The target was a two-component system response regulator from Bacteroidota.

Target sequence: MVSNQKPVQFNWSDKIVLIAEDDSMSRRLLELYLAPTRVKILWATNGAEALELVRRNRKTNLALLDIQMPVMNGFEVAREIKRDYNHISIIIQTAFAVPEYQKTCREIGCEDYITKPYSMGKLLNAMQVQFSDVEVMN

Starting minibinder: SEKIEKEIKKLQKNQKELIEVLGVALKAGLDAHFKFKEILKRDDVTDEEAEEVAKDLLEKAGEEVTPEMIEKYIKAHRNALKYLKQ

Structure prediction before any mutation:
């Protein structure tokens, strides 16, 4: 039984998320999940594009990175972000539950790791933790 | 709205179908997987080209190659590509 009492009503109009996802269907699903939150989304379809967007948008709060991307994979992107833009929280997403991926996420310092498919509620709660943790630590 | 909820459910179903076949991509290698996706993005790709590349990728993954698996693999990726020009 799935709970139907988890409509998530976050207002993230002051937040910026970079989403690196090469699959267009998955981008549309994320767009629909996030539309009620009013979060500003920076879309990347490969790792090199993701890094360029972060470089140009230093106020980005969160990066949602797919591991399996062309050009530069999500772990490579995450390492660069943690090295140069440590203020950005990172959630890694993947369709593949490979045990070594969780170890790699921990070694890089990524804040969360979620596997597809995930529900709207799971995504929004994971993002809210990252948006709230930054404020609490201040 | 009801229309947005129906679209979400359709996308969730299509995403699950894509994920079901992505294990092949891991076994065959991500370079081969991304090359397959680029071929499917071409406006001029034929059904025969798509089937041959899907067959090659399934063989690289060590999967049993059947017409049903080839069609399932192609359908899942074509459904995902419908949103490419958003």
């Amino acid at each position: 039984m799935v709970s139907n009492q988890k409509p998530v009503q976050f207002n993230w109009s002051d937040k910026i998320v970079l989403i690196a996802e090469d699959d267009s269907m998955s981008r549309r699903l994320l767009e629909l999940y996030l539309a009620p939150t009013r979060v500003k989304i920076l879309w990347a379809t490969n790792g090199a594009e993701a890094l360029e967007l972060v470089r140009r948008n230093r106020k980005t709060n969160l990066a949602l990175l797919d591991i399996q991307m062309p050009v530069m994979n999500g772990f490579e992107v995450a390492r660069e972000i943690k090295r140069d833009y440590n203020h950005i929280s990172i959630i890694i997403q993947t369709a593949f539950a490979v045990p070594e991926y969780q170890k790699t996420c921990r070694e890089i310092g990524c804040e969360d790791y979620i596997t597809k498919p995930y529900s709207m509620g799971k995504l929004l709660n994971a993002m809210q933790v990252q948006f709230s943790d930054v404020e609490v630590m201040n | 709205s009801e229309k947005i909820e129906k679209e979400i459910k359709k996308l969730q179903k299509n995403q699950k179908e894509l994920i079901e076949v992505l294990g092949v991509a891991l076994k065959a290698g991500l370079d081969a997987h991304f090359k397959f996706k680029e071929i499917l993005k071409r406006d001029d790709v034929t059904d025969e080209e798509a089937e041959e590349v899907a067959k090659d990728l399934l063989e690289k993954a060590g999967e049993e190659v059947t017409p049903e698996m080839i069609e399932k693999y192609i359908k899942a990726h074509r459904n995902a590509l419908k949103y490419l020009k958003q």

All structures and binding effects described here were predicted by computer, not measured in a laboratory.

## Step 1: L30E

L30, on the binder's second helix, rested against target Q68. The L30E variant was predicted to perform better than the starting design, and it became the reference, the design on which further mutations were made.

E30 had no steady partner on the target, but binder L18 gained packing against target D23, and binder K37 against target D22. The benefit may therefore have been indirect.

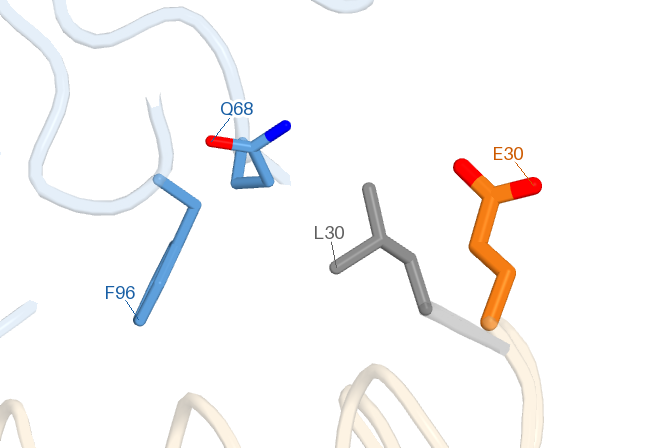
L30E near target Q68 and F96, with the old side chain in gray, the new one in orange and target residues in blue. Only one of the repeated predictions is pictured each time, with dashes for its possible hydrogen bonds; the discussion ignores those that don't recur across predictions.

## Step 2: E7I and L18R

On the binder's first helix, E7 formed a salt bridge with target R28 and touched L32, while L18 lay against target D23 and M25. Together, E7I and L18R were predicted to be strongly destabilizing for binding and were dropped.

I7 kept only the L32 contact. R18 formed a salt bridge with D23 but left M25, as did binder N79. The new charge pair apparently could not cover the losses, though neither mutation could be blamed alone.

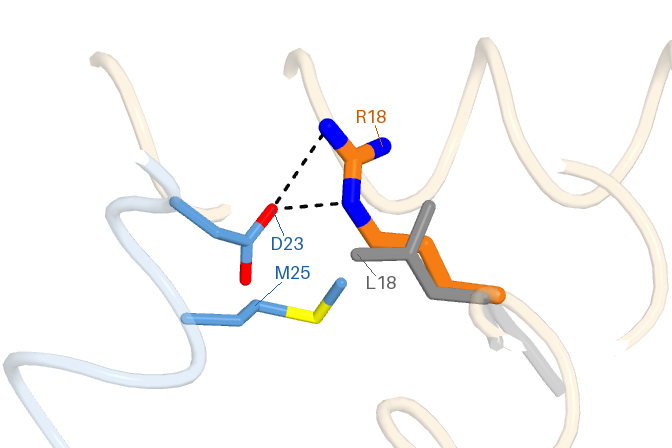
L18R beside target D23 and M25.

## Step 3: G23P

Binder G23, in the first helix, only grazed target F96. Introducing G23P lowered the predicted affinity, so glycine stayed.

Proline did pack against F96, but other contacts went, including binder L11 with target M25 and binder F34 with target Q68. Proline lacks the backbone hydrogen that helices rely on and may have distorted this one.

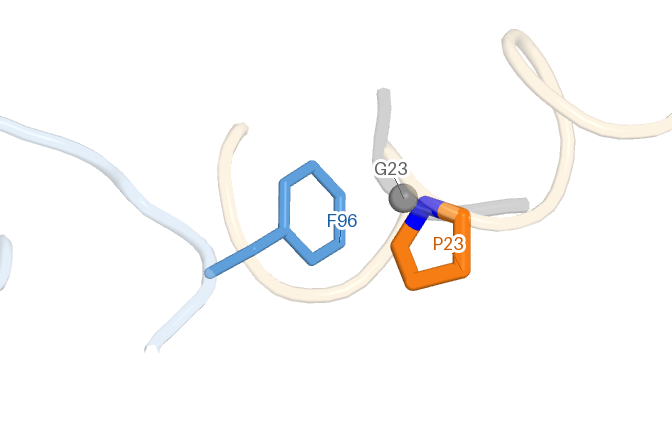
G23P beside target F96.

## Step 4: L11Y

Binder L11 sat on the first helix among target M25, R28 and L29. The L11Y variant performed far worse than the reference in the predictions.

Tyrosine kept those partners and added target L32, yet binder Y83 lost its packing on target S24 and R28. The ring was probably too bulky to fit without displacing its neighbors.

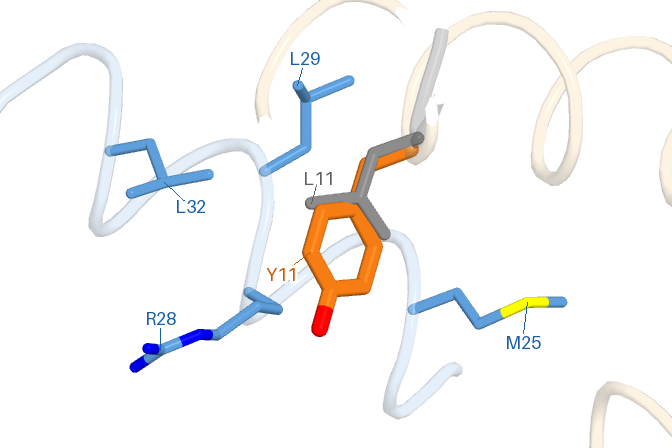
L11Y among target M25, R28, L29 and L32.

## Step 5: I19T

Farther along that helix, binder I19 touched target A95, F96 and K116. The computed verdict on I19T was that it destabilized binding.

Threonine traded F96 for target P117, and binder L22 also lost F96. A smaller, more polar side chain likely covered this largely nonpolar patch less well.

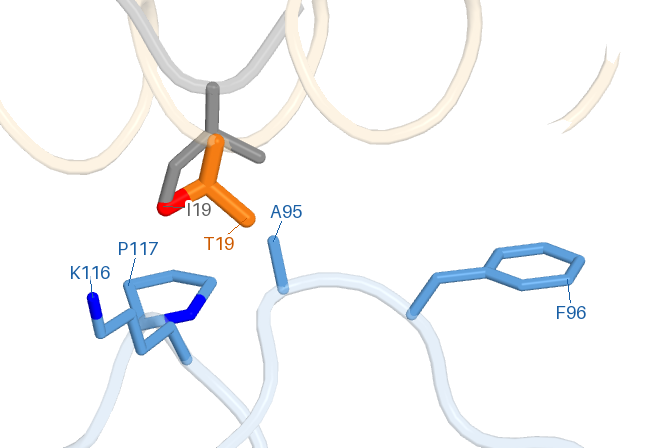
I19T with target A95, F96, K116 and P117.

## Step 6: L18F and L84V

Binder L18 lay against target D23 and M25, while L84, on the binder's fourth helix, just brushed target S24. Introducing L18F and L84V decreased the modelled affinity, and neither was kept.

Both new residues had the same partners as the old ones, so the contacts did not explain the decline.

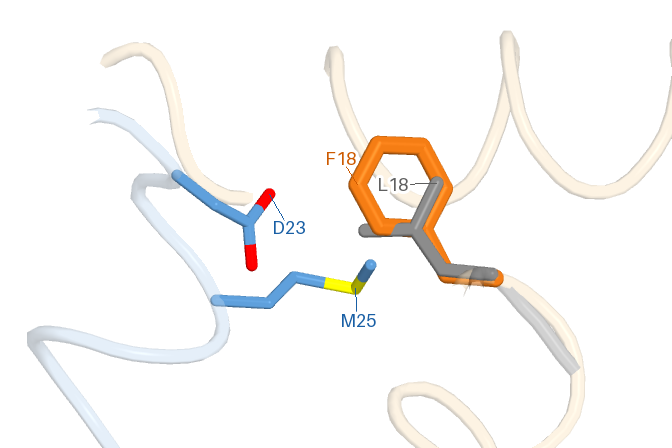
L18F beside target D23 and M25.

## Step 7: L11E

L11E placed a charge where the binder's leucine met target M25, R28 and L29. This variant was predicted to fare far worse than the reference.

Glutamate touched target R28, L29 and L32 but formed no salt bridge, and both it and binder N14 lost M25. Partly burying an unpaired charge among greasy side chains was the likely cost.

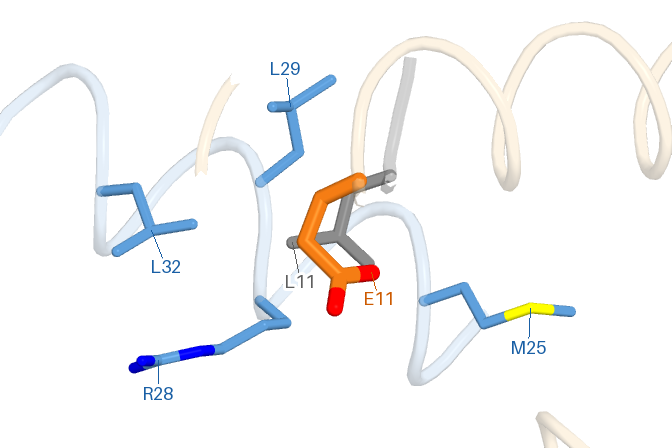
L11E among target M25, R28, L29 and L32.

## Step 8: L11I

L11I changed only the branching of the binder side chain facing target M25, R28 and L29. The predicted verdict was neutral for binding, and the reference kept leucine.

Isoleucine held the same partners, although binder L18 lost target D23 and binder N79 lost target M25. The site seemed to suit a medium-sized aliphatic residue of either shape.

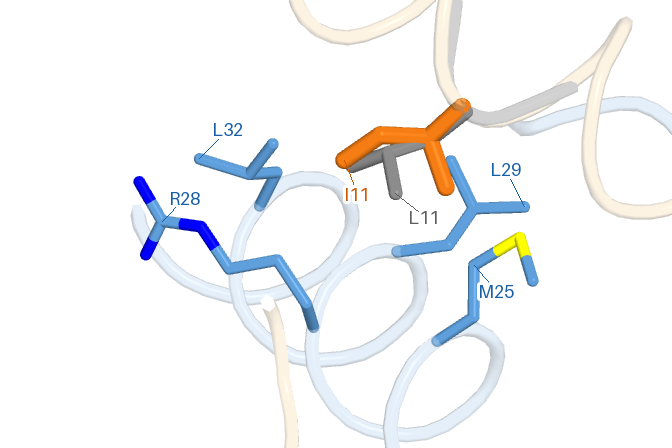
L11I among target M25, R28, L29 and L32.

## Step 9: Q15D and N79D

Binder Q15, on the first helix, hydrogen-bonded to target S26, and binder N79, on the fourth, touched target M25. Introducing Q15D and N79D sharply reduced the predicted affinity.

The variant could not be placed reliably on the target, leaving no contacts to interpret. Added negative charge may have been unwelcome at a site containing target D22 and D23, but the two mutations' effects could not be separated.

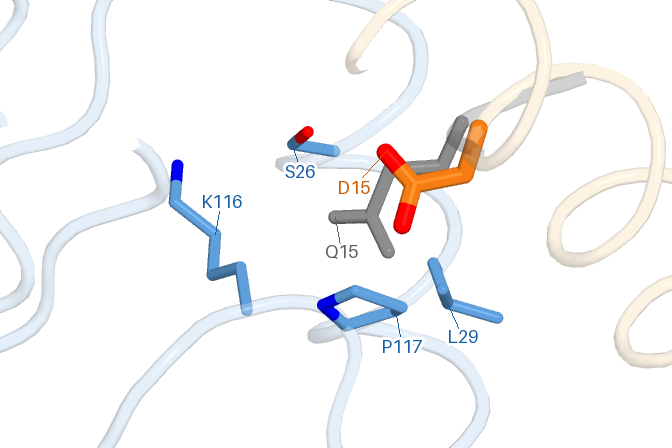
Q15D, with the variant laid onto the earlier design's pose, near target S26, L29, K116 and P117.

## Step 10: L18N

L18N put a polar amide where the binder's leucine touched target D23 and M25. In the predictions, the variant did worse than the reference.

Asparagine retained only M25, while binder K37, N79 and Y83 lost packing on target D22, M25 and R28, respectively. A nonpolar residue here may have helped seat the surrounding interface.

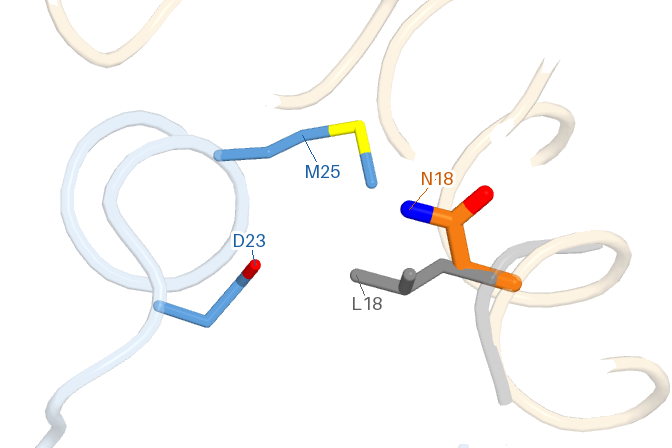
L18N beside target D23 and M25.

## Step 11: H33Y and A80V

Binder H33, on the second helix, rested on target F96, and binder A80, on the fourth, skimmed target S24 and M25. H33Y with A80V was computed to be stabilizing for binding, and both joined L30E in the reference.

The binder's new Y33 reached target Q68 as well as F96. V80 made a backbone hydrogen bond with S24, which binder L84 now also packed against. The larger side chains plausibly filled space well enough to outweigh some contacts lost by binder K37, though either could have supplied the gain.

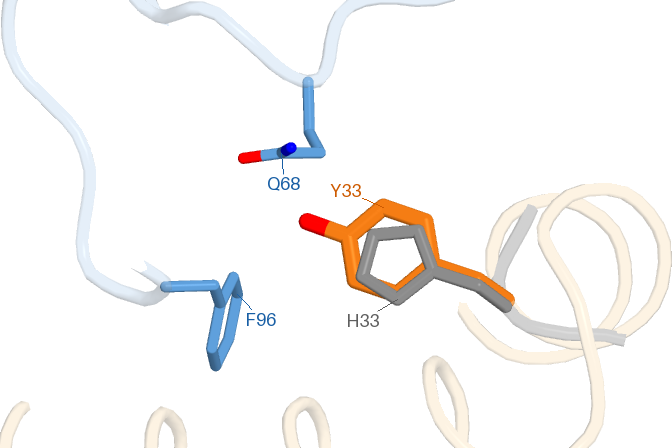
Binder H33Y with target Q68 and F96.

## Step 12: E5L

Binder E5, early in the first helix, had no lasting contact with the target. Introducing E5L left the predicted affinity about the same, and it was not adopted.

Leucine found no steady partner either, presumably because this position lay outside the interface.

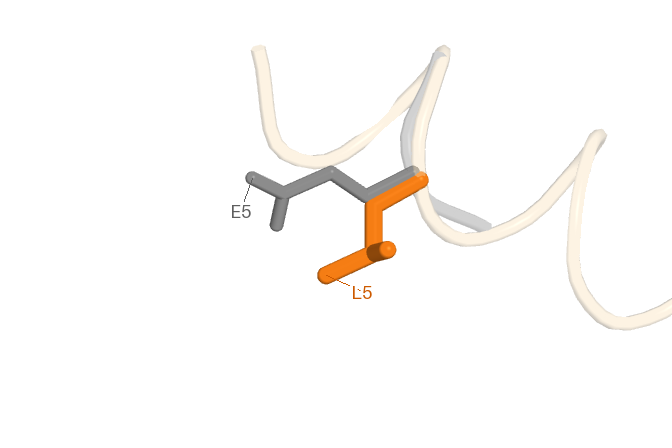
E5L, with no target residue close enough to draw.

## Step 13: N14I and K41Y

Binder N14, on the first helix, touched target M25, while binder K41, on the second, hardly reached target D22. The variant with N14I and K41Y was predicted to outperform the reference and replaced it.

I14 stayed on M25, and Y41 hydrogen-bonded to target D23 while packing against D23 and M25. Binder V80 and L84 also gained M25, although binder N79 left it and binder Q15 lost its bond to target S26. A more hydrophobic enclosure for the methionine was a likely benefit, with the credit belonging to the pair.

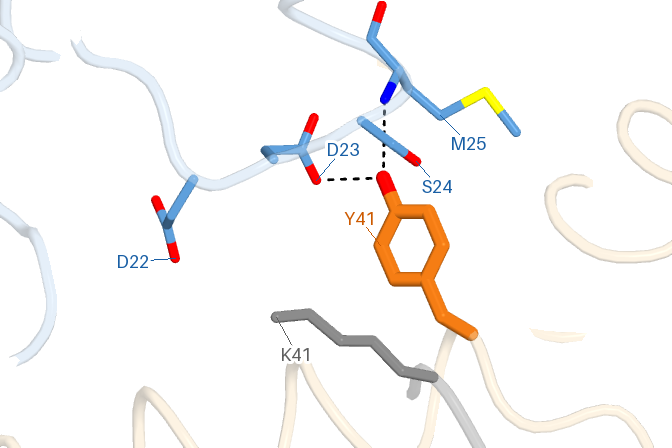
K41Y with target D22, D23, S24 and M25.

## Step 14: L18I and E30D

In this reference, binder L18 and E30 made only glancing contact with target D23 and Q68, respectively. L18I with E30D came out neutral for predicted binding and was not carried forward.

Both replacements remained on the fringe, which probably explained the indifference. Binder Q15 regained its hydrogen bond to target S26 without evident benefit.

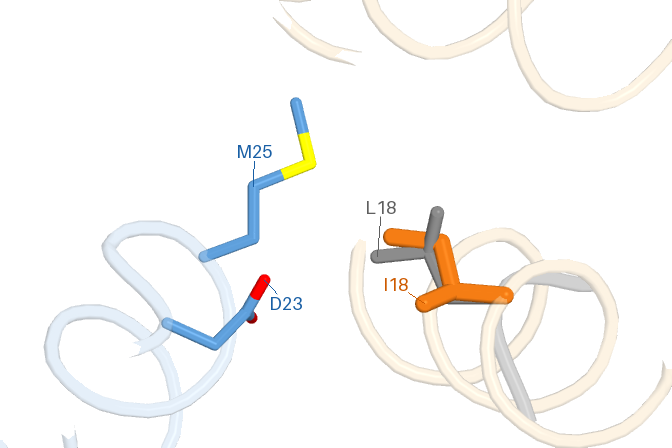
L18I near target D23 and M25.

## Step 15: V80I

Binder V80 now leaned on target M25. Introducing V80I left the expected affinity essentially unchanged, so valine remained.

Isoleucine made the same contact, suggesting that its extra carbon found little more to cover.

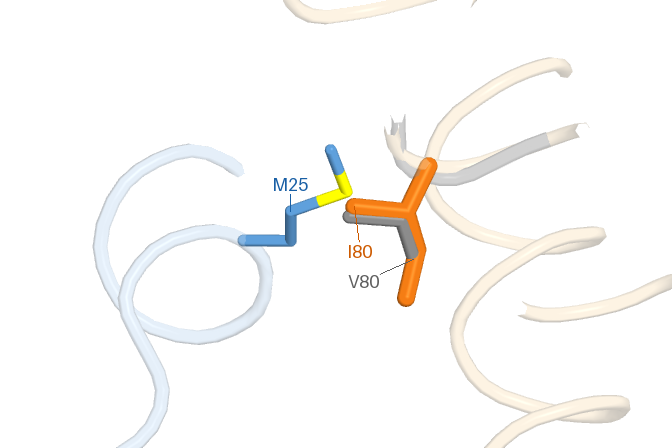
V80I beside target M25.

## Step 16: I19L and K37E

Binder I19 packed against target A95 and K116, and binder K37, on the second helix, formed a salt bridge with target D22. The variant carrying I19L and K37E was predicted to perform worse than the reference.

L19 kept the same partners, whereas E37 put a negative charge close to target D22 and D23. Repulsion in place of a salt bridge was the likeliest cause, although I19L could have contributed.

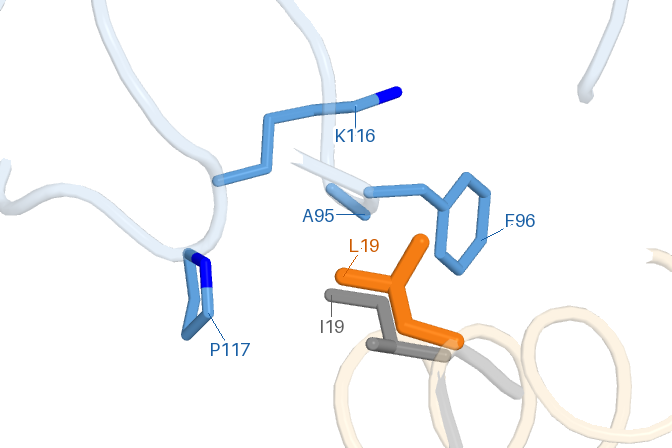
I19L with target A95, F96, K116 and P117.

## Step 17: F34Y and Y83E

Binder F34, on the second helix, lay across target Q68, M69 and P70, and binder Y83, on the fourth, touched target M25. The modelled effect of F34Y with Y83E on binding was neutral, and the reference stood.

Y34 gave up Q68 but hydrogen-bonded to the M69 backbone. E83 kept M25 and formed a salt bridge and a backbone hydrogen bond with target R28. However, binder E7 lost its own bridge to R28, and binder L11 and V80 lost M25, so gains and losses seemingly cancelled.

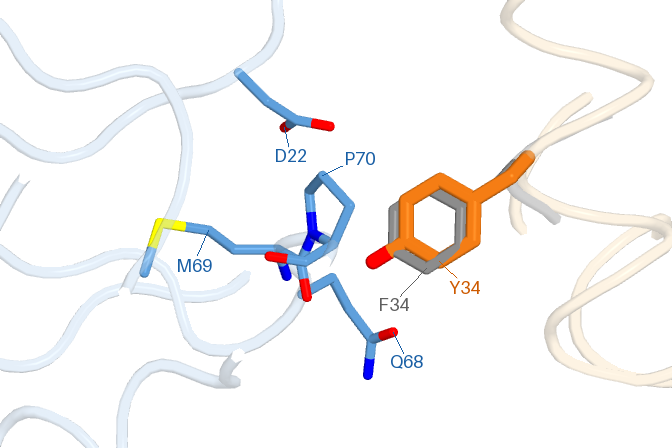
F34Y with target D22, Q68, M69 and P70.

## Step 18: I8L and K37R

Binder I8, on the first helix, touched the target's L32 and Y33, while binder K37 paired with target D22. Introducing I8L and K37R decreased the computed affinity.

L8 kept the same partners, and R37 preserved the salt bridge while also touching target D23. Elsewhere, binder Q12 lost target L29 and binder L84 lost target M25, hinting that one or both new shapes disturbed the fit.

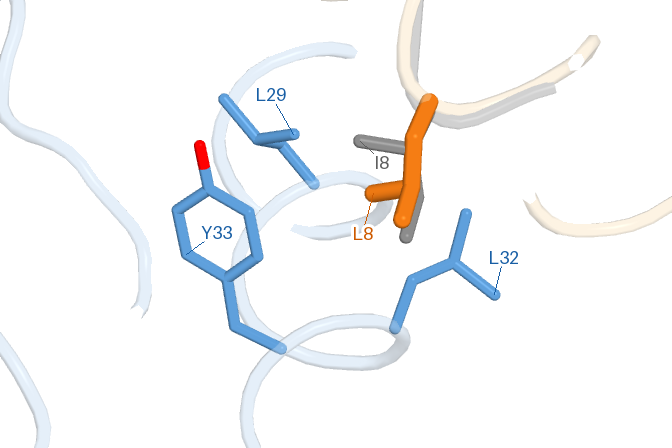
I8L with target L29, L32 and Y33.

## Step 19: L11I

L11I came up again on the updated reference, where binder L11 still met target M25, R28 and L29. The variant was predicted to perform on par with the reference and was not kept.

Isoleucine preserved those contacts, though binder L84 lost M25. As in step 8, size and hydrophobicity appeared to matter more than branching.

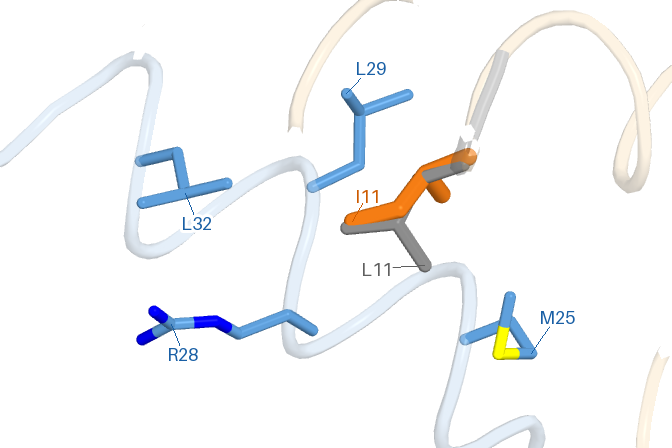
L11I on the updated reference, among target M25, R28, L29 and L32.

## What the predictions favored

The best design carried N14I, L30E, H33Y, K41Y and A80V. It was predicted to bind far better than the start, with a confidently modelled interface.

Final minibinder: SEKIEKEIKKLQKIQKELIEVLGVALKAGEDAYFKFKEILYRDDVTDEEAEEVAKDLLEKAGEEVTPEMIEKYIKAHRNVLKYLKQ

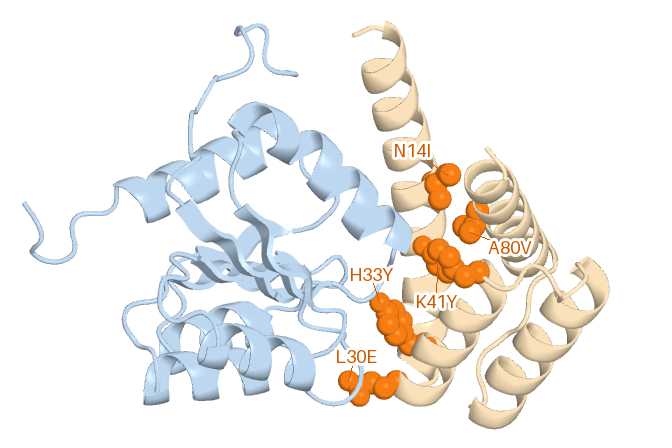
The final complex, with the target in pale blue, the binder in pale orange and side chains that differ from the start as orange spheres.

The predictions favored a hydrophobic enclosure around target M25, built from binder L11, I14, Y41, V80, Y83 and L84. Position 11 gave the clearest lesson, accepting leucine or isoleucine but not a bulky ring or an acid. Position 80 took valine or isoleucine, and designs did best with an aliphatic residue at 18.

Packing continued on either side. Binder I8 covered target L32 and Y33, and binder I19 covered target A95 and K116. The binder's L26 and aromatic Y33 met target Q68 and F96, while its F34 lay on target Q68, M69 and P70. Polar pairs completed the interface: binder K37 with target D22, binder Y41 with target D23, binder E7 with target R28, and binder Q12 with target Y33.

On the binder, the predictions argued against proline at 23 and small polar residues at 18 or 19. Less certainly, because those mutations came in pairs, they also disfavored acids at 15, 37 and 79. Overall, they favored snug nonpolar side chains around target M25, with a positive charge and a hydrogen-bond donor facing the aspartates nearby.